Designing a minibinder for a bacterial 8-oxo-dGTP diphosphatase

How does a small helical protein hold on to a surface where nonpolar and charged groups lie side by side? This site on a bacterial 8-oxo-dGTP diphosphatase includes a helix bearing a phenylalanine among arginines and glutamates, with aliphatic and polar residues on the neighboring loops and strands. A binder has to fit this uneven surface and make up for the water it displaces.

The target sequence: MCADRTTIVVAALLCEQARLLICQRAPTGEFPNKWEFPGGKLEPGEDPQAALRRELFEELAILAEIGEEVWRTEHQYPGYPPVRLLFFAVRSYSGTVENRVFQQVRWTALPDLVSYDFLEADRPLVESLASGEMLLSECEKPQS

The starting binder, 63 residues long: MSEEEREIADAAEYYIKNGKYRALYRLVEGNPKAVEIVLDILRKNPSEKYRIIYAFLSEVFLQ

Folding the sequences together gives this model.
Amino acid sequence: MCADRTTIVVAALLCEQARLLICQRAPTGEFPNKWEFPGGKLEPGEDPQAALRRELFEELAILAEIGEEVWRTEHQYPGYPPVRLLFFAVRSYSGTVENRVFQQVRWTALPDLVSYDFLEADRPLVESLASGEMLLSECEKPQS
Amino acid sequence: MSEEEREIADAAEYYIKNGKYRALYRLVEGNPKAVEIVLDILRKNPSEKYRIIYAFLSEVFLQ
């Protein structure tokens, strides 16, 4: 029997005016003070986009239209089950972002992402976004 | 309104006022009557926050 013990996590690349929303984990608990994108684990029977929409409502008080999966990776931290991370673009959202769960949230220009201490699993995506190797259409219209 | 329904309404108003959206979600999850009560509370306030919460819960639990 091939039981998949991998935890599936969904995360949002939420871009507005060429800035990506990034979130800092609490100073206590798992991976303290590390930076990540908003999201969370799938619940039983939940499809990834529904899970991400729910997480964004719970964490940030927004109603989001989830777009395409644009990045995925697998990682295993020492002492933890393997995780599969699925990253989705956000096409649009309604409401005003409220930080309900994170130590802090920041709208960050793509080149500046590399200044933050991201979770190890997120670093290849962060580098690709910061260098411009990966393009995110929701961020390609930076007009102030 | 029954005592149970009043307790749901009181909890919902507390969660909405204090931004406890995960708790609000759990309050109504699997409870159609709770969904009705909470949507009724939200409908009575035209604020953007209430409108967003109303739209989300309607999309998830009424469709």

All structures here are predicted, and the effect of each edit is judged from those predictions rather than measured. Each step edits the working design, meaning the best one so far, and is compared with it.

1. What does Y25P do in the binder's helix 2? It is predicted to impair binding severely. Y25 rests against target R54, whereas the proline variant cannot be placed on the target with confidence. Proline takes away the broad side chain and also lacks the backbone NH that a helix needs, so either loss may contribute.

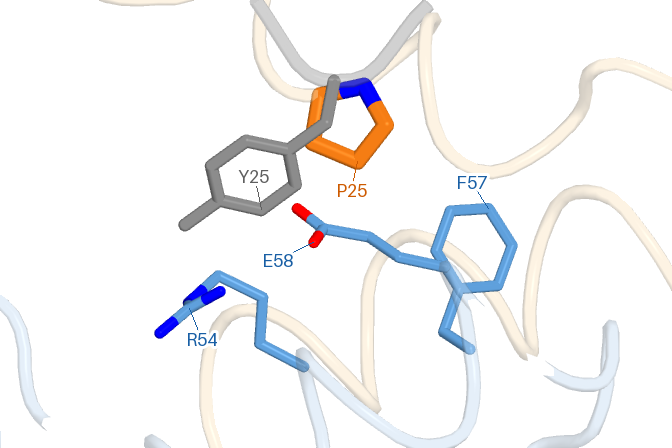
Y25P overlaid on the working design's pose near target R54, F57 and E58, with the old side chain gray, the new one orange and target residues blue. Dashes in these pictures mark polar contacts in a single prediction; the discussion ignores those that don't recur across predictions.

2. How does the charge reversal E48K fare in helix 4? The calculation disfavors it. Binder E48 forms a hydrogen bond with T96 in a target loop, and with lysine no reliable complex emerges. A lysine side chain cannot accept a hydrogen bond as a carboxylate does, which may be the cause, although the change in charge could also matter.

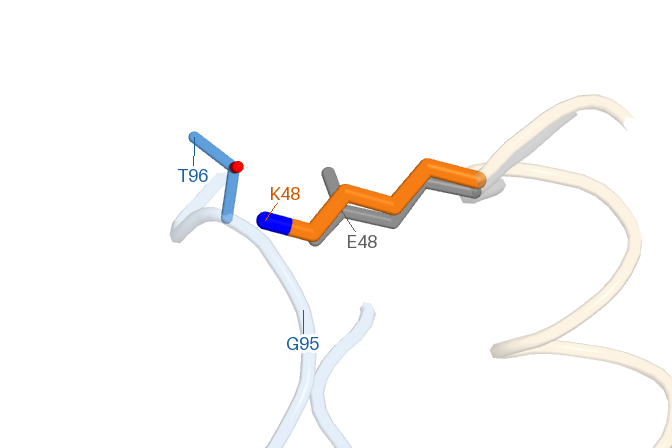
E48K overlaid on the working design's pose, beside target G95 and T96.

3. What happens with Y25M? This edit is predicted to be tolerated, with no clear gain, so Y25 stays. Methionine gives up the contact with target R54 and only grazes F57 and E58. Elsewhere, binder E59 comes to lie against target R53, and the like-charge approaches of binder R26 to target R54 and binder E29 to target E43 disappear. These shifts may offset the loss, and an aromatic ring appears dispensable here.

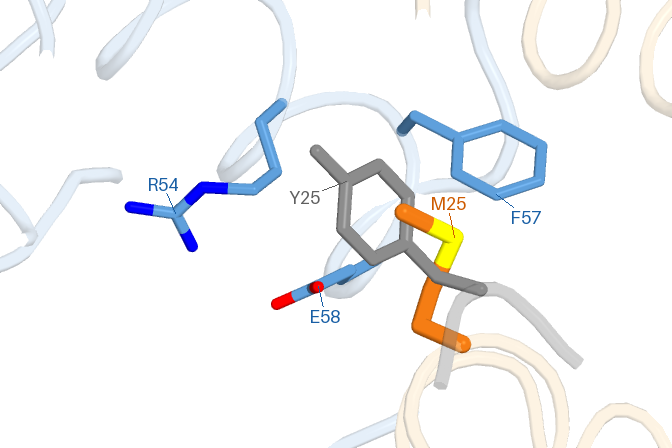
Y25M with target R54, F57 and E58.

4. What follows from Y21H/F56N, in helices 2 and 4? The pair is predicted to destabilize the complex greatly. Binder Y21 lies against target F57, A61 and R100 and hydrogen-bonds to E98, while binder F56 nestles among target R53, R54, F57 and L63. The variant has no dependable bound position. Smaller, more polar side chains probably cover this surface poorly, but the two effects cannot be separated.

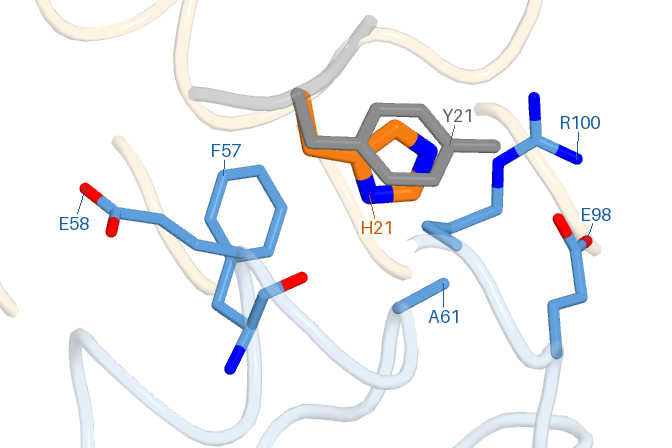
Y21H superimposed on the working design's pose, among target F57, A61, E98 and R100.

5. How does Y25Q compare with the tyrosine? It is strongly disfavored by the calculation. Where Y25 leans on target R54, glutamine leaves the binder's placement uncertain. Since the similarly sized methionine is tolerated, the position seems to need nonpolar character in a residue that also suits a helix.

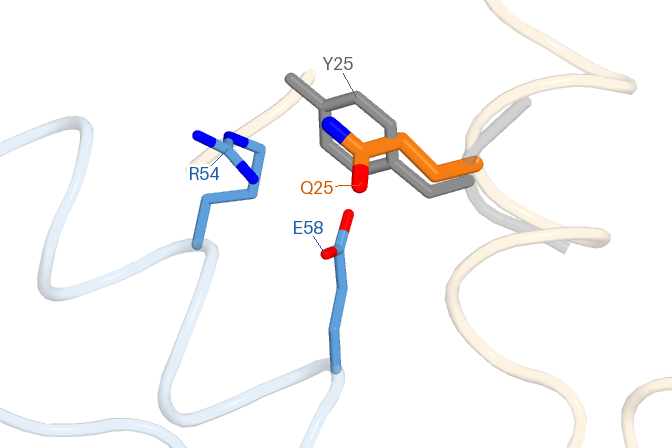
Y25Q superimposed on the working design's pose, near target R54 and E58.

6. What is the effect of I52F/I53L in helix 4? This variant is expected to be a much weaker binder. Binder I52 sits on target I62, S94 and G95, and binder I53 meets target F57. After the edits, no trustworthy arrangement is found. Both replacements are hydrophobic, so shape is the likelier problem, whether from the larger ring, leucine's different branching or both.

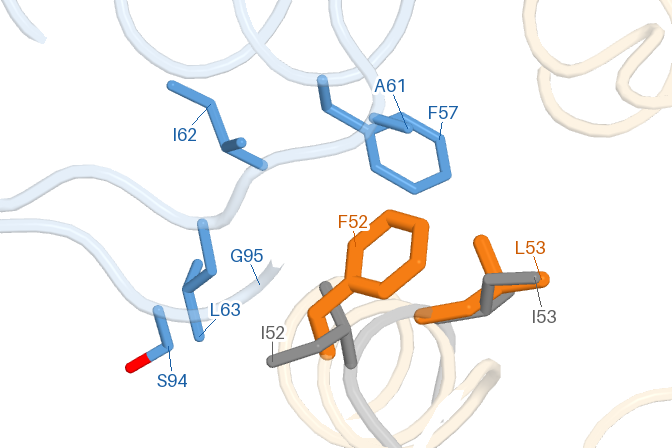
I52F/I53L overlaid on the working design's pose, with target F57, I62, S94 and G95.

7. What comes of Y21R/I53L? The combination is predicted to be highly damaging. Binder Y21 and I53 both touch target F57, and the variant has no well-defined binding mode. Arginine might in principle pair with target E98, but it would also bring a charge close to F57 and R100. I53L is not tried alone, so its share remains unknown.

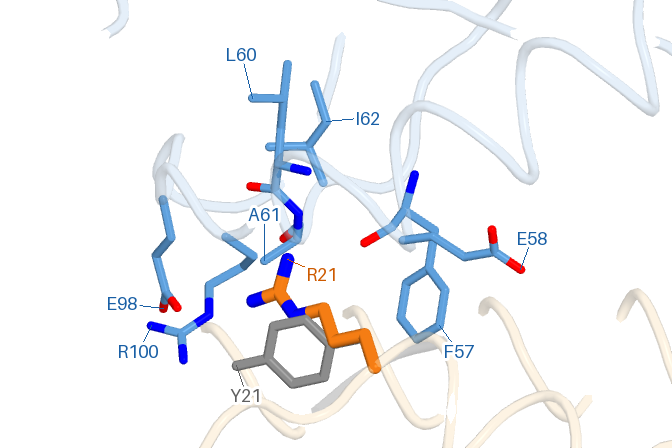
Y21R overlaid on the working design's pose, facing target F57, A61, E98 and R100.

8. What does shortening a side chain with I52V do? It is predicted to improve binding, and V52 enters the working design. Valine keeps isoleucine's contacts with target I62 and S94, though G95 drops out in this model. It retains the branch next to the backbone with one carbon fewer, so it may sit more comfortably against this stretch of loop and strand.

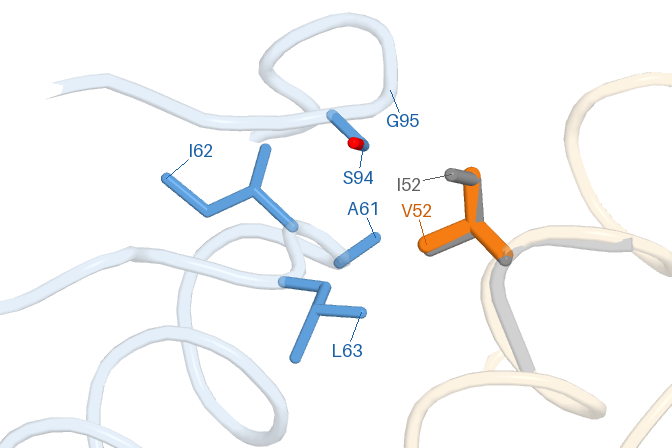
I52V with target I62, S94 and G95.

9. How does V28A, in helix 2, affect the design? The calculation disfavors it, and V28 is retained. Neither residue makes a lasting contact with the target, so the contacts do not explain the result. Valine may help support the binder's own fold.

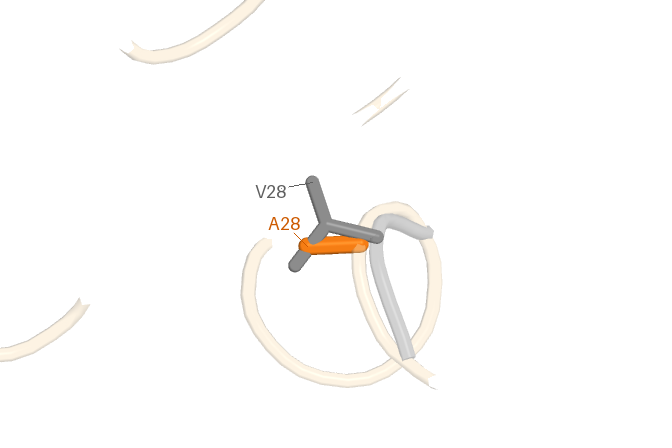
V28A, with no target residue near enough to draw.

10. What about E5P, near the start of helix 1? It is predicted to be roughly neutral and is not carried forward. Neither residue engages the target, although the variant lacks a salt bridge that the working design makes between binder K49 and target E98. Proline is generally easier to accommodate in a helix's first turn, which may be why it is tolerated.

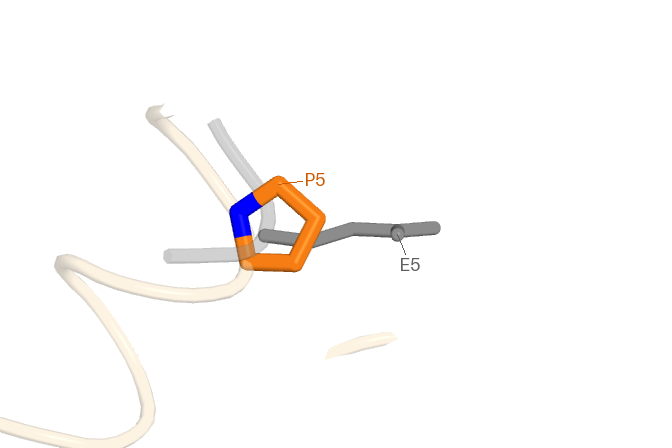
E5P, with no target residue within drawing range.

11. What happens when G19W alters the loop before helix 2? A large destabilization of the complex is predicted. The backbone of binder G19 hydrogen-bonds to target R100, and with tryptophan the bound arrangement becomes uncertain. The loop may need a backbone shape that only glycine adopts easily, or there may be no room for an indole ring.

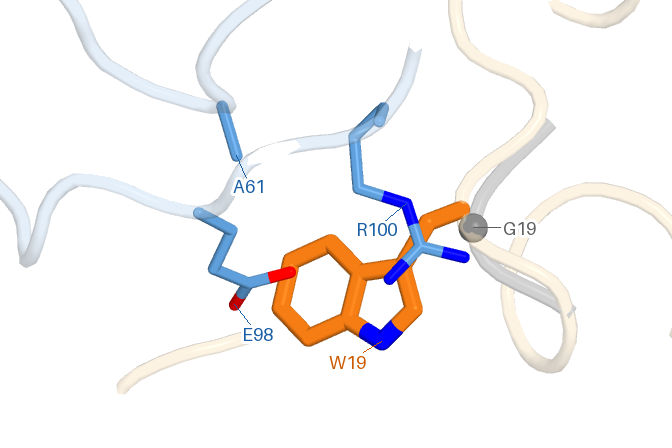
G19W superimposed on the working design's pose, near target A61, E98 and R100.

12. How does Y21V/F56M fare? It is predicted to impair binding greatly. The binder's two rings normally flank target F57, with Y21 also reaching E98, and the variant yields no convincing complex. Both new residues are nonpolar, which suggests that hydrophobicity alone is insufficient at one or both positions.

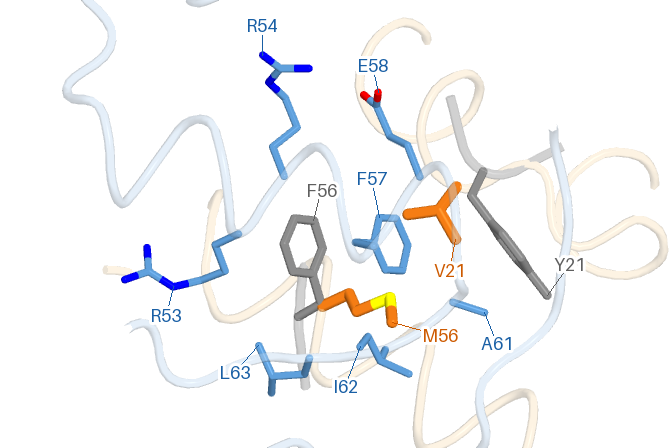
Y21V/F56M overlaid on the working design's pose, with target R53, R54, F57, A61 and L63.

13. What does F56V do by itself? The result is expected to be a far weaker binder. Binder F56 spans target R53, R54, F57 and L63, whereas the valine variant cannot be positioned reliably. A flat ring can cover both hydrophobic residues and the aliphatic stems of arginines. Valine probably lacks that reach, and this single edit shows that position 56 is sensitive in its own right.

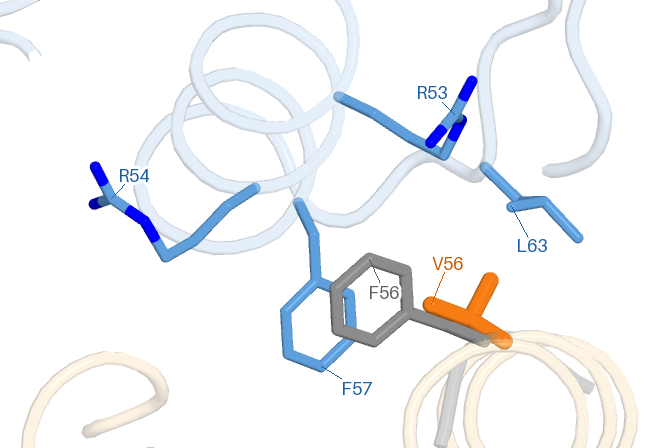
F56V superimposed on the working design's pose, among target R53, R54, F57 and L63.

14. What is the outcome of R22K/G30S, both in helix 2? The pair is predicted to be advantageous, and both edits join the working design. Binder K22 lies against target E58, as R22 does just before the edit, and neither G30 nor S30 has a persistent target contact. The contacts therefore do not account for the gain, and neither edit can be credited alone.

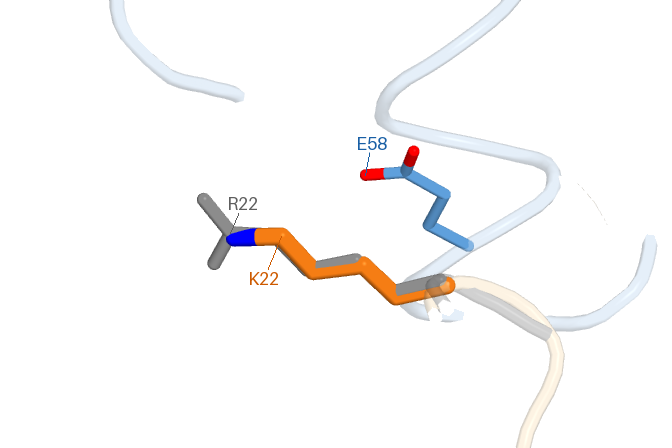
R22K beside target E58.

15. What does V60T change in helix 4? It is predicted to stabilize the complex and is carried forward. Binder V60 has no regular partner on the target, but T60 hydrogen-bonds to target R53. Binder E59 also gains a salt bridge to R53, while the hydrogen bond between binder E48 and target T96 is lost. Threonine keeps valine's shape and offers an oxygen to the guanidinium group, so better pairing around R53 plausibly outweighs that loss.

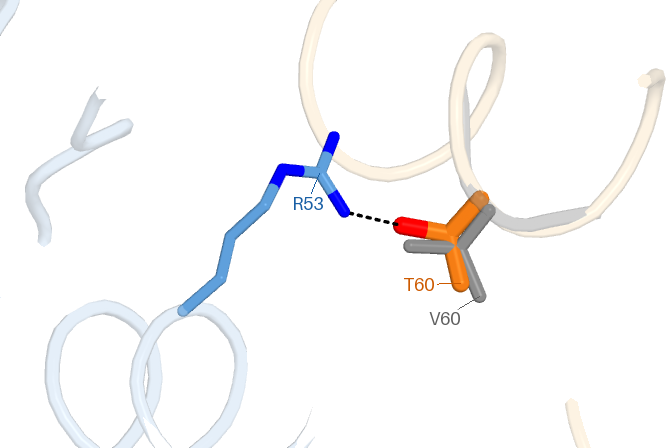
V60T beside target R53.

16. How does E5P behave in the present working design? Again it is predicted to be tolerated without benefit, so E5 remains. Position 5 has no steady contact with the target as either residue, which fits the lack of effect in both backgrounds.

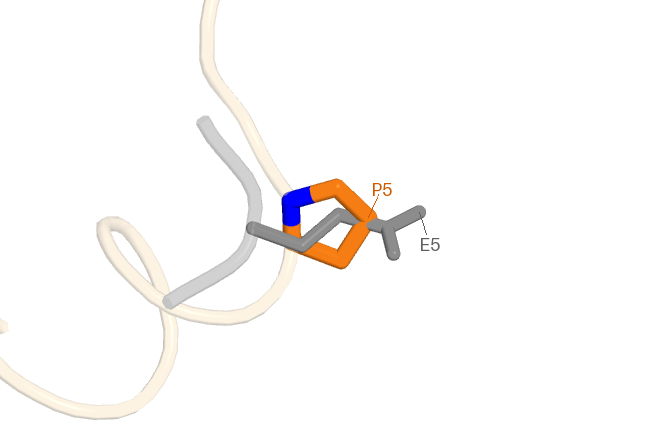
E5P, with no target residue close enough to show.

17. What does Y21I do alone? It is predicted to be very damaging. Binder Y21 contacts target F57, E58, A61 and R100 and hydrogen-bonds to E98, while isoleucine keeps only F57 and R100. Binder N18 also loses its backbone hydrogen bond to target R100, and binder K49 ends up near that same positive residue. Tyrosine seems to supply both a broad packing surface and a polar tip, and it may help position its neighbors.

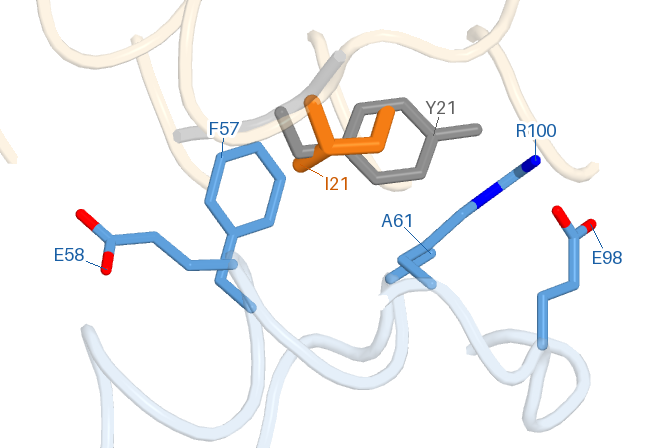
Y21I with target F57, E58, A61, E98 and R100.

18. What do the charge reversals E13R/E29K bring? Predicted binding is about unchanged, and neither edit is kept. Position 13, in helix 1, has no lasting target contact before or after. In helix 2, K29 turns the like-charge approach of E29 to target E43 into a salt bridge, but binder R26 loses its bridge to target E58. The gain and the loss may cancel.

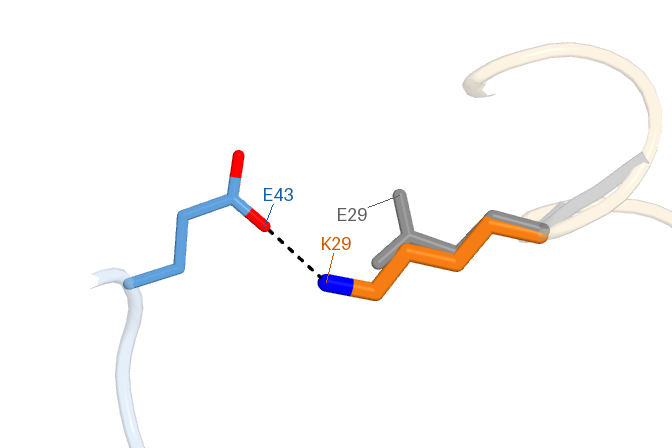
E29K beside target E43.

The best design overall is the one from step 15, carrying R22K/G30S/I52V/V60T, and it is expected to be a much stronger binder than the starting design.

Its sequence: MSEEEREIADAAEYYIKNGKYKALYRLVESNPKAVEIVLDILRKNPSEKYRVIYAFLSETFLQ

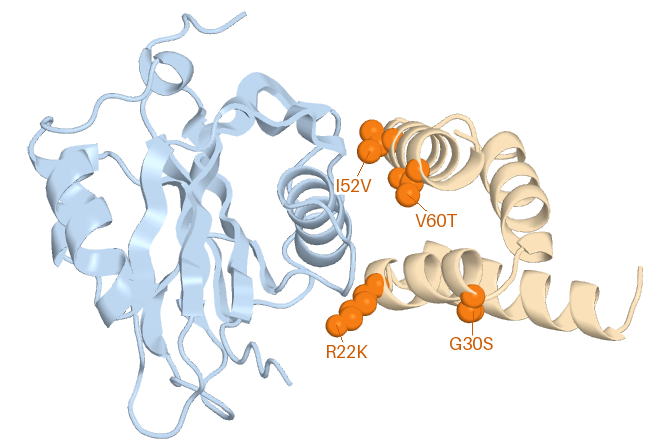
The whole final complex, with the target pale blue, the binder pale orange and the side chains that differ from the start as orange spheres.

What does this target want from a binder? The predictions favor two aromatic residues around target F57. One is a tyrosine at binder position 21, which also hydrogen-bonds to target E98, and the other is a phenylalanine at 56, which reaches across target R53, R54 and L63. Binder I53 adds to the packing on F57, and at position 52 valine is preferred to isoleucine against target I62 and S94. Glycine suits binder position 19, where the loop backbone meets target R100, and position 25 accepts a large, mostly nonpolar residue such as tyrosine or methionine.

Around this center, the calculation favors polar partners for target R53, supplied by binder T60 and E59. The favored design also pairs binder R26 with target E43 and E58, and binder K49 with target E98, and it carries K22 and S30, which are supported only as a pair. A new salt bridge is no guarantee of a predicted gain, since another may be lost. The predictions argue against shrinking the rings at binder positions 21 and 56, placing tryptophan at 19, putting proline or glutamine at 25, and combining F52 with L53. They also disfavor lysine at 48 and alanine at 28, even though position 28 lies outside the modelled interface.